How can a small helical protein grip a surface where aromatic rings, charged side chains and exposed loop backbone lie side by side? Covering oily groups is usually favorable, while polar groups give up their water at a cost unless they find a partner. Here that problem is posed by a bacterial very short patch repair endonuclease, and the binder is a 65-residue miniprotein.

Target sequence: MTDVVSSEKRSQMMSGIRSKNTGPEMIVRRELHARGFRYRLHAKELPGKPDLVFPRYRCVVMVHGCFWHGHDCHLFKLPGTRVDFWLAKINRNRQRDIEVREALQAQSWRVLEVWECDLRASKKFGYIPLVDRIENWICAEGT

Starting binder: SEREALEESVRHAIEWNRDRLLNGADPDETLENARDLLEVAREDIGSEEVIRMARRLIELAEANQ

Structure prediction before any mutation:
Amino acid sequence: MTDVVSSEKRSQMMSGIRSKNTGPEMIVRRELHARGFRYRLHAKELPGKPDLVFPRYRCVVMVHGCFWHGHDCHLFKLPGTRVDFWLAKINRNRQRDIEVREALQAQSWRVLEVWECDLRASKKFGYIPLVDRIENWICAEGT
Amino acid sequence: SEREALEESVRHAIEWNRDRLLNGADPDETLENARDLLEVAREDIGSEEVIRMARRLIELAEANQ
């Protein structure tokens, strides 16, 4: 199997464009790879197309935007018009999240959810604590 | 104000979806989200800047399909 880090690293070097691949999620992915983790991106064959799939550990990481999932945090504000429409949309997304988690768990995948607000806080305060937490979770035996 | 708080929330959501797309997320998901954000920008916020941001996100997602 081709080393994903080597290919991704070369692609970034070839682009030379700082802003296109420097967001919080990319920094977390790079650090995990530097620590020796190998993952597949956006696996279409799995329920919910998980953002990061770690086959060696039988686990996935889902990255959630706080607005669309109505996360109880400072990044979410409900729109003021057509409130019933937006609440229904957000509740449907939340229900889909539950269904996806259950479907993945039924296939013996462990599921970690990482929120946008955690990623943005890491931009301000440093990424090592978030990456440490993810690593510890991936390497943990069972629940 | 409530509108200003919503505007900030939507600006963050646009930036989030753009970053996700550029990091390899499904462009169809980004497109659906961007259309919703454009609707909020037009109907709840009314900021031409935010409207343009949402439209550019739509264009970016379409280019990556």

All structures and effects on binding described here are computed predictions, not laboratory measurements. Each step makes one or two swaps in the working design, the best binder so far, and they are carried forward only if the variant comes out ahead.

## Step 1: Leu6Met and Glu39Lys

Leu6, in binder helix 1, rests on target Lys77 and Pro79, while Glu39, in helix 2, forms a salt bridge with target Arg82. What do Leu6Met and Glu39Lys do together?

The pair is predicted to be neutral. The binder shifts, methionine meets target Pro79 and Thr81, and lysine sits near the like charge of Arg82. That salt bridge may be worth little, or new contacts may offset its loss.

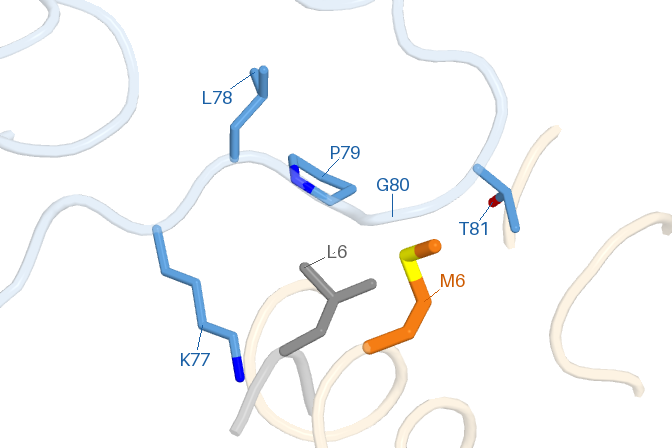
Leu6Met beside target Lys77, Pro79 and Thr81, with the old side chain gray, the new one orange and target residues blue. In every panel, a dashed line is a polar contact in that particular model; a bond that most other predictions lack is treated as absent in the text.

## Step 2: Ser9Leu and Gly24Ser

Ser9, in helix 1, hydrogen-bonds to the backbone of target Leu75 and Lys77. In the binder's loop, the Gly24 backbone bonds to target His42. How do Ser9Leu and Gly24Ser fare?

Predicted affinity is about the same. In a shifted pose, leucine lies against target Phe67 and Pro79, and Ser24 keeps the His42 bond. Nonpolar contact seems to stand in for the lost hydrogen bonds.

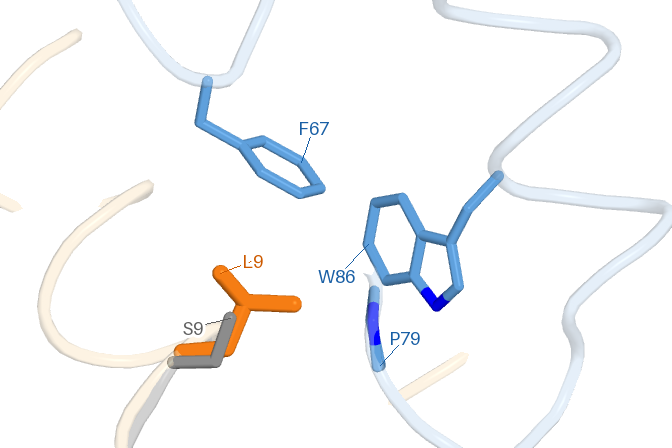
Ser9Leu near target Phe67, Pro79 and Trp86, with the old binder laid onto the new pose.

## Step 3: Ser9Tyr

What if Ser9Tyr alone replaces that backbone-bonding serine with a large ring?

The variant comes out level in the prediction. Tyrosine touches target Phe67, Phe76 and Pro79, but the binder moves and its neighboring residues let go of target Leu75 and Lys77, apparently an even trade.

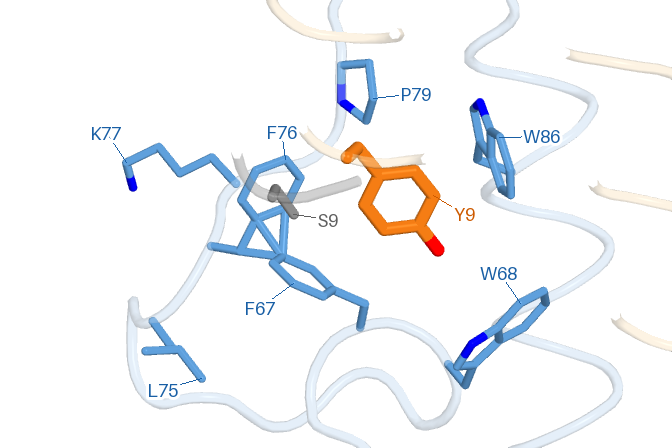
Ser9Tyr among target Phe67, Leu75, Phe76, Lys77 and Pro79.

## Step 4: Leu6Phe and Leu22Phe

Binder Leu6 touches target Lys77 and Pro79, and Leu22, at the far end of helix 1, touches target Lys20. Do Leu6Phe and Leu22Phe make a difference?

They are expected neither to help nor to hurt. As the pose adjusts, Phe6 reaches target Pro79 and Trp86, while Phe22 finds no lasting partner.

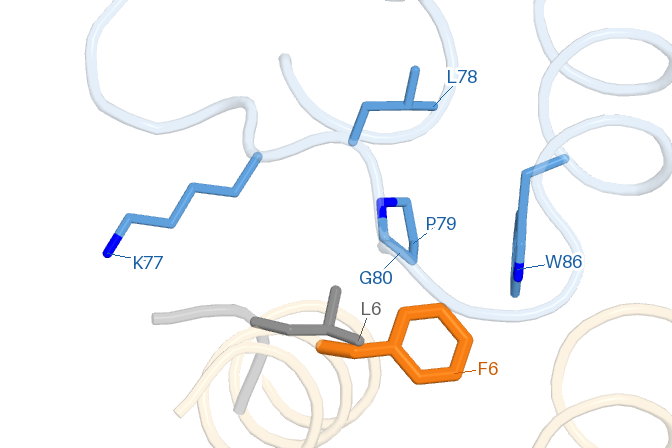
Leu6Phe near target Lys77, Pro79 and Trp86.

## Step 5: Asp44Leu

Asp44, in helix 2, lies against target Pro79 and hydrogen-bonds to the Gly80 and Thr81 backbone and the Thr81 side chain. What happens when Asp44Leu removes its carboxylate?

The swap is predicted to be neutral. Leucine cannot make those bonds but settles against target Arg82 and Phe85, which may compensate in this pose.

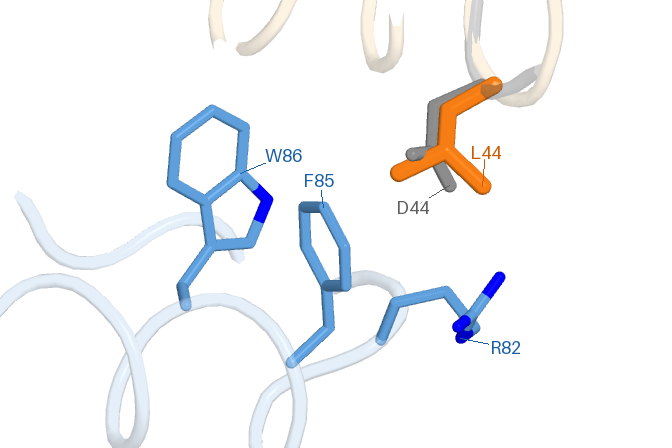
Asp44Leu near target Arg82, Phe85 and Trp86, with the old binder superimposed on the new pose.

## Step 6: Ser9Thr and His12Tyr

Binder Ser9 bonds to the target backbone at Leu75 and Lys77. One turn along, His12 touches target Leu75 and Arg120. Where do Ser9Thr and His12Tyr lead?

Predicted affinity hardly moves. Threonine keeps the Leu75 bond and touches target Phe67, while tyrosine repeats the contacts of histidine, so both seem to act as near equivalents.

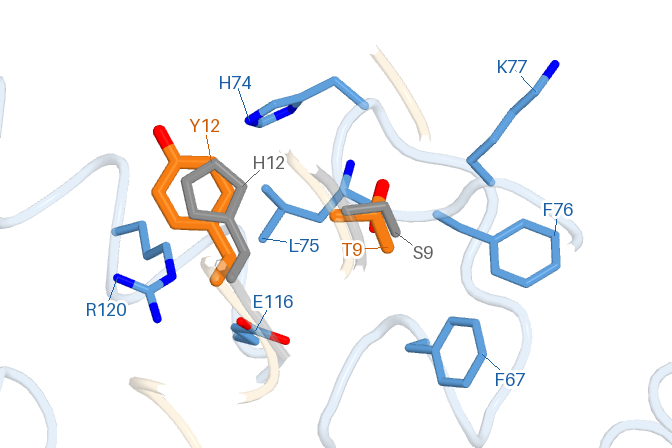
Ser9Thr and His12Tyr with target Phe67, Leu75, Lys77 and Arg120.

## Step 7: His12Phe

Besides touching target Leu75 and Arg120, binder His12 bonds to Arg120 through its backbone. How does His12Phe, a ring without polar atoms, compare?

It comes out far ahead in the prediction and becomes the working design. The binder repositions, setting Phe12 against target Val63, Gly65, Glu116 and Leu119, and binder Leu6 and Ser9 against target Phe67. A wholly nonpolar ring probably suits this largely oily patch. Tyrosine did not settle there in step 6, perhaps because its hydroxyl is costly to bury.

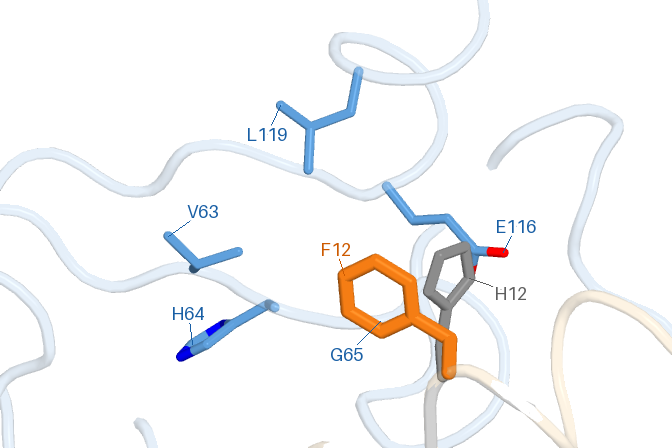
His12Phe among target Val63, Gly65, Glu116 and Leu119, with the old binder laid onto the new pose.

## Step 8: Asp36Leu

Asp36, in helix 2, now lies against target Phe85 and Trp86 and forms a salt bridge with Lys89. Does Asp36Leu suit these neighbors?

It is expected to hurt. Leucine keeps the aromatic contacts but loses Lys89, suggesting that the charge pair is worth more than added oily surface.

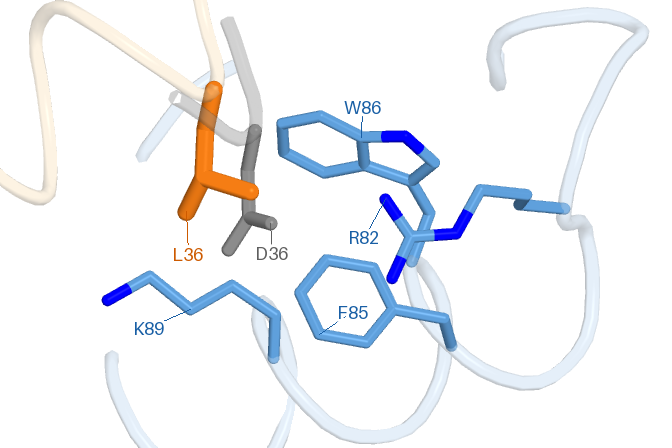
Asp36Leu beside target Phe85, Trp86 and Lys89.

## Step 9: Arg20Asn and Asn33Met

Arg20, in helix 1, bonds to the backbone of target Gly48 and Lys49. Asn33, in helix 2, touches target Trp68 and bonds to Lys89. What follows from Arg20Asn with Asn33Met?

Predicted affinity is lower. The pose changes, Asn20 only grazes target Glu25, and Met33 keeps Trp68 without the Lys89 bond. Lost hydrogen bonds at either position could be responsible.

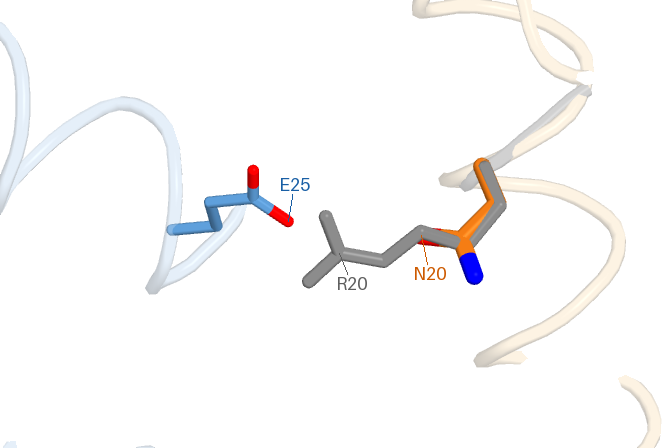
Arg20Asn near target Glu25, with the old binder superimposed on the new pose.

## Step 10: Arg18Lys and Asp44Arg

Binder Arg18, in helix 1, merely brushes target Ser19 and Lys20, while Asp44 bonds to the target loop at Gly80 and Thr81. What is the effect of Arg18Lys and Asp44Arg?

Together they are predicted to be strongly deleterious. Lys18 stays peripheral, and Arg44 only skims target Pro79 and Gly80. The lost loop bonds are the likelier cause, though the swaps are not tested separately.

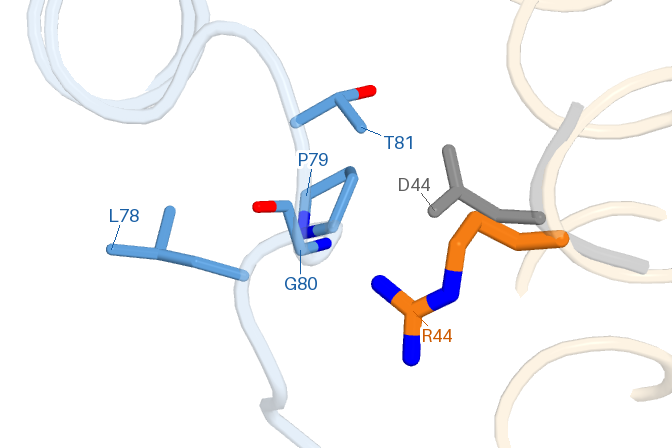
Asp44Arg beside target Pro79, Gly80 and Thr81.

## Step 11: Ser9Arg

In the current pose, binder Ser9 touches target Phe67 and hydrogen-bonds to Glu116 and Arg120. How does Ser9Arg fare between these opposite charges?

It falls far behind in the prediction. Arginine ends up near target Arg120, the binder shifts, and Phe12 loses target Val63. Charge repulsion and crowding are plausible causes, as the larger residues tolerated here earlier were uncharged and tried in a different pose.

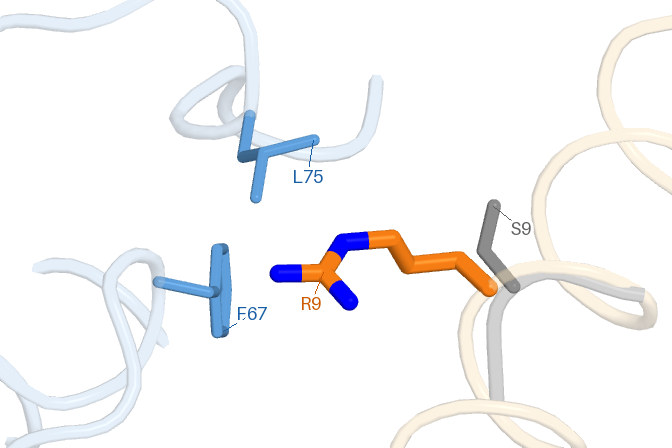
Ser9Arg near target Phe67 and Leu75, with the old binder laid onto the new pose.

## Step 12: Asp36Thr and Asp44Asn

Binder Asp36 pairs with target Lys89, and Asp44 bonds to target Gly80 and Thr81. What if Asp36Thr and Asp44Asn keep both positions polar but uncharged?

Predicted affinity is much lower. Thr36 retains target Phe85 and Trp86 without the salt bridge, and Asn44 bonds to the Thr81 side chain but not the backbone. Polarity alone appears insufficient at one or both positions.

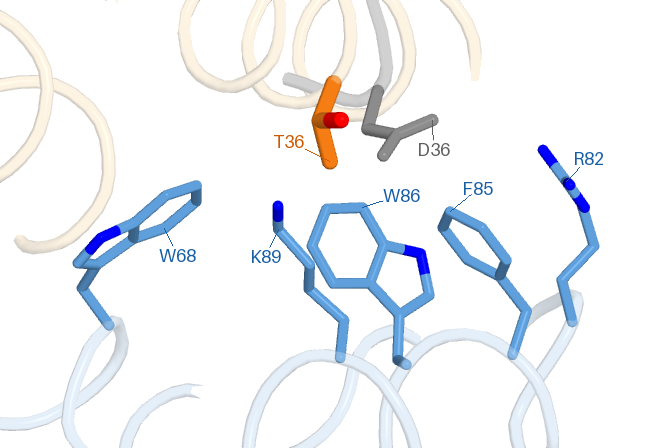
Asp36Thr among target Trp68, Phe85, Trp86 and Lys89.

## Step 13: Asp44Phe

Binder Asp44 also nestles against target Pro79 and Gly80, and proline often pairs well with aromatic rings. What does Asp44Phe do alone?

It is expected to hurt badly. The ring touches target Pro79, Thr81 and Trp86, but the loop hydrogen bonds vanish and the pose shifts, parting binder Phe12 from target Val63. Since leucine was neutral here in step 5, the current pose may depend more on those bonds, or the ring may be harder to accommodate.

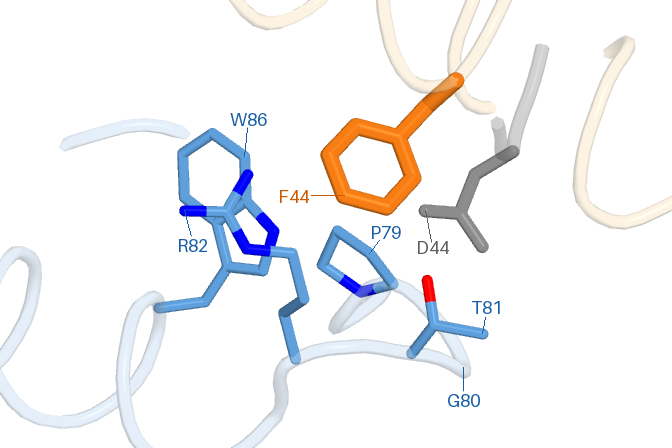
Asp44Phe beside target Pro79, Gly80, Thr81 and Trp86.

## Step 14: Arg20Pro

Binder Arg20 reaches from late in helix 1 to the backbone of target Gly48 and Lys49. How does the design respond to Arg20Pro?

The swap is predicted to be strongly deleterious. Proline makes no lasting contact, and in the altered pose binder Trp16 loses target Trp68 and His69. Lacking a backbone amide hydrogen, proline may also distort the helix.

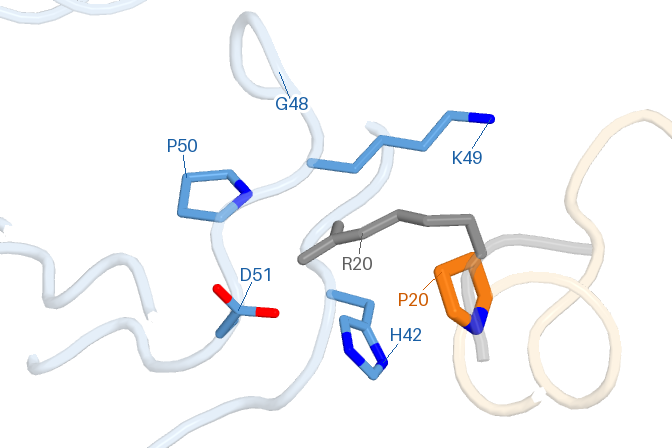
Arg20Pro near target Gly48, Lys49 and Asp51.

## Step 15: Arg20Thr and Glu39Phe

Suppose Arg20Thr shortens that same backbone-bonding arginine, while Glu39Phe replaces the binder's salt-bridge partner for target Arg82. Which way does the balance tip?

The pair comes out behind in the prediction. Phe39 still leans on Arg82, without the charge pairing, and Thr20 has no stable partner. Either could contribute, but every replacement tried for Arg20 loses its backbone bonds, which suggests that its reach matters.

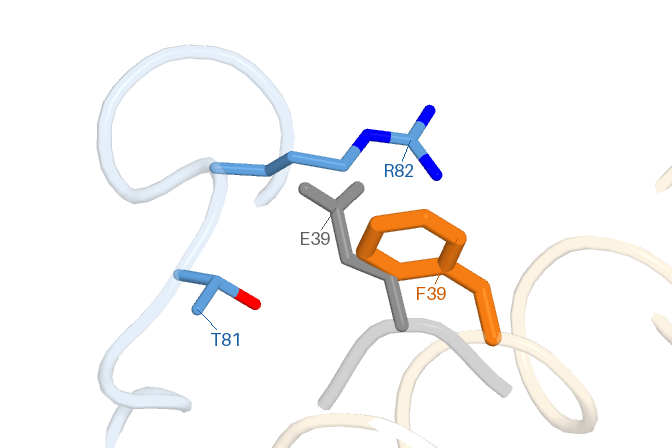
Glu39Phe beside target Thr81 and Arg82.

## Step 16: Leu37Ile

Leu37, in helix 2, sits against target Trp68. Does it matter that Leu37Ile moves the side chain's branch closer to the backbone?

Predicted affinity is far lower. Isoleucine still touches Trp68, so the local contacts do not explain the drop. The binder does move, with Leu6 and Ser9 leaving target Phe67 and Phe12 leaving target Val63, so shape here may help set the pose.

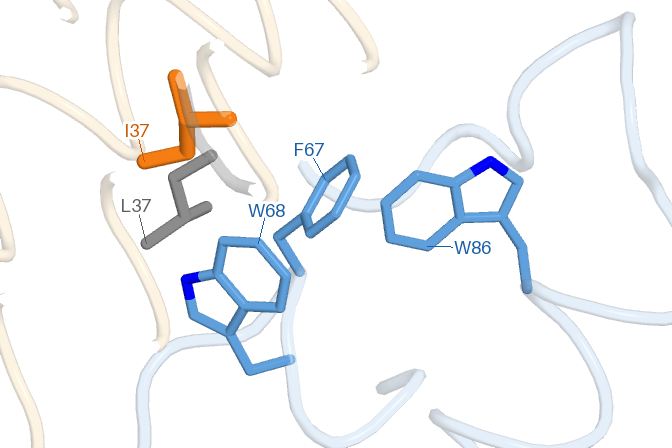
Leu37Ile with target Phe67, Trp68 and Trp86.

## Step 17: Asn17Val and Leu37Lys

Binder Asn17, in helix 1, and Leu37 both touch target Trp68. What comes of Asn17Val with Leu37Lys?

The combination is expected to hurt severely. The binder can no longer be placed reliably, so no new contacts can be read. Burying a lysine charge may be the problem, but valine could share the blame.

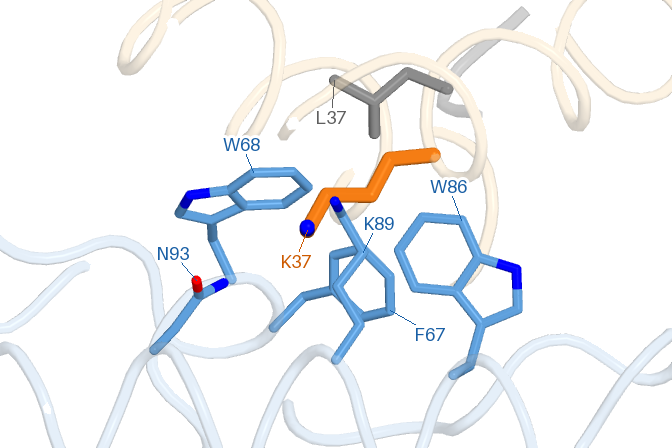
Leu37Lys near target Phe67, Trp68, Trp86 and Lys89, with the variant laid onto the earlier design's pose.

## Step 18: Glu15Ser and Val40Leu

Glu15, in helix 1, now has no consistent target partner, while Val40, in helix 2, touches target Pro79 and Trp86. How do Glu15Ser and Val40Leu fare?

They are predicted to be beneficial, and both enter the working design. Ser15 meets target Asn21, and Leu40 adds target Phe67 to the partners valine had. Binder Trp16 and Gly24 also gain hydrogen bonds to target Val63 and Lys49, respectively. Leucine plausibly fills the space between the aromatic rings better, though neither swap can be credited alone.

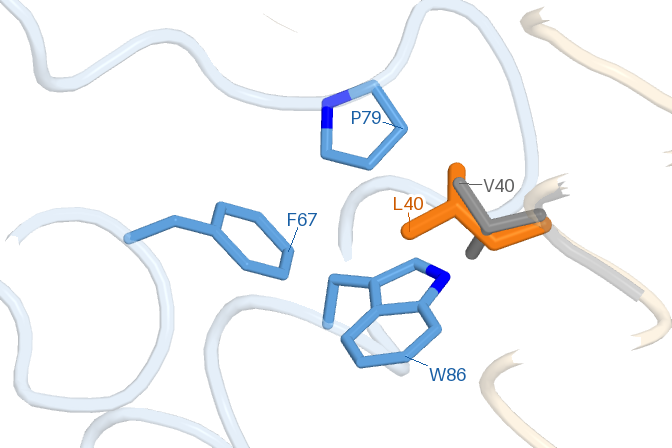
Val40Leu among target Phe67, Pro79 and Trp86.

## Step 19: Ala13Pro

Ala13, midway along binder helix 1, touches target Trp68. What does Ala13Pro bring?

It comes out far behind in the prediction. Proline touches both Phe67 and Trp68 of the target, but the binder shifts and loses the hydrogen bonds from Ser9 to target Arg120 and from Trp16 to target Val63. Strain in the helix probably outweighs the added contact.

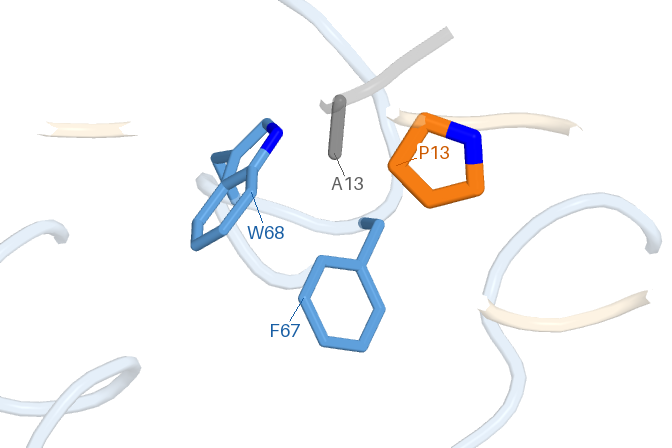
Ala13Pro beside target Phe67 and Trp68.

## What this target asks of a binder

The best design overall is that of step 18, carrying His12Phe, Glu15Ser and Val40Leu. Its predicted affinity is far higher than the starting binder's, and its interface is modelled with confidence.

Final binder: SEREALEESVRFAISWNRDRLLNGADPDETLENARDLLELAREDIGSEEVIRMARRLIELAEANQ

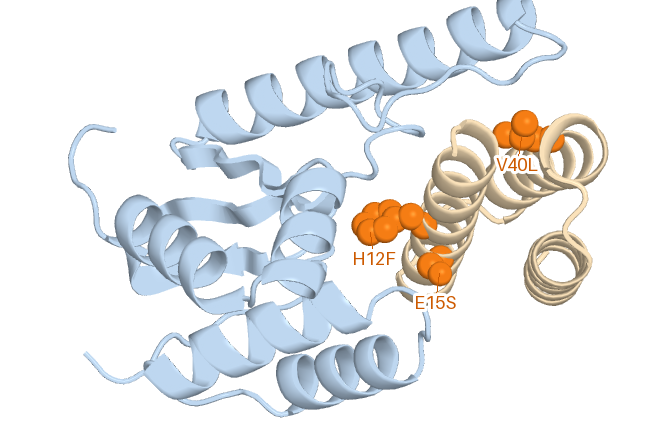
The whole final complex, with the target pale blue, the binder pale orange and the side chains from His12Phe, Glu15Ser and Val40Leu as orange spheres.

On helix 1, the predictions most clearly favor a nonpolar ring at position 12, facing target Gly65, Glu116 and Leu119. In that pose they favor keeping a small polar residue at 9, alanine at 13, and the long Arg20, which reaches the target backbone at Gly48 and Lys49 and pairs with Asp51. Binder Trp16 lies against target Trp68 and His69, although no swap tests it.

On helix 2, they favor leucine at 37 against target Trp68 and, together with Ser15, leucine at 40 among target Phe67, Pro79 and Trp86. Aspartates flank these leucines, with Asp36 facing target Lys89 and Asp44 bonding to the target loop at Gly80 and Thr81.

With Phe12 in place, the predictions argue against proline within helix 1, arginine at 9 beside target Arg120, isoleucine at 37, and trading either aspartate for an oily side chain. They favor nonpolar groups shaped to fit the target's oily patches, bordered by polar groups that each have a partner.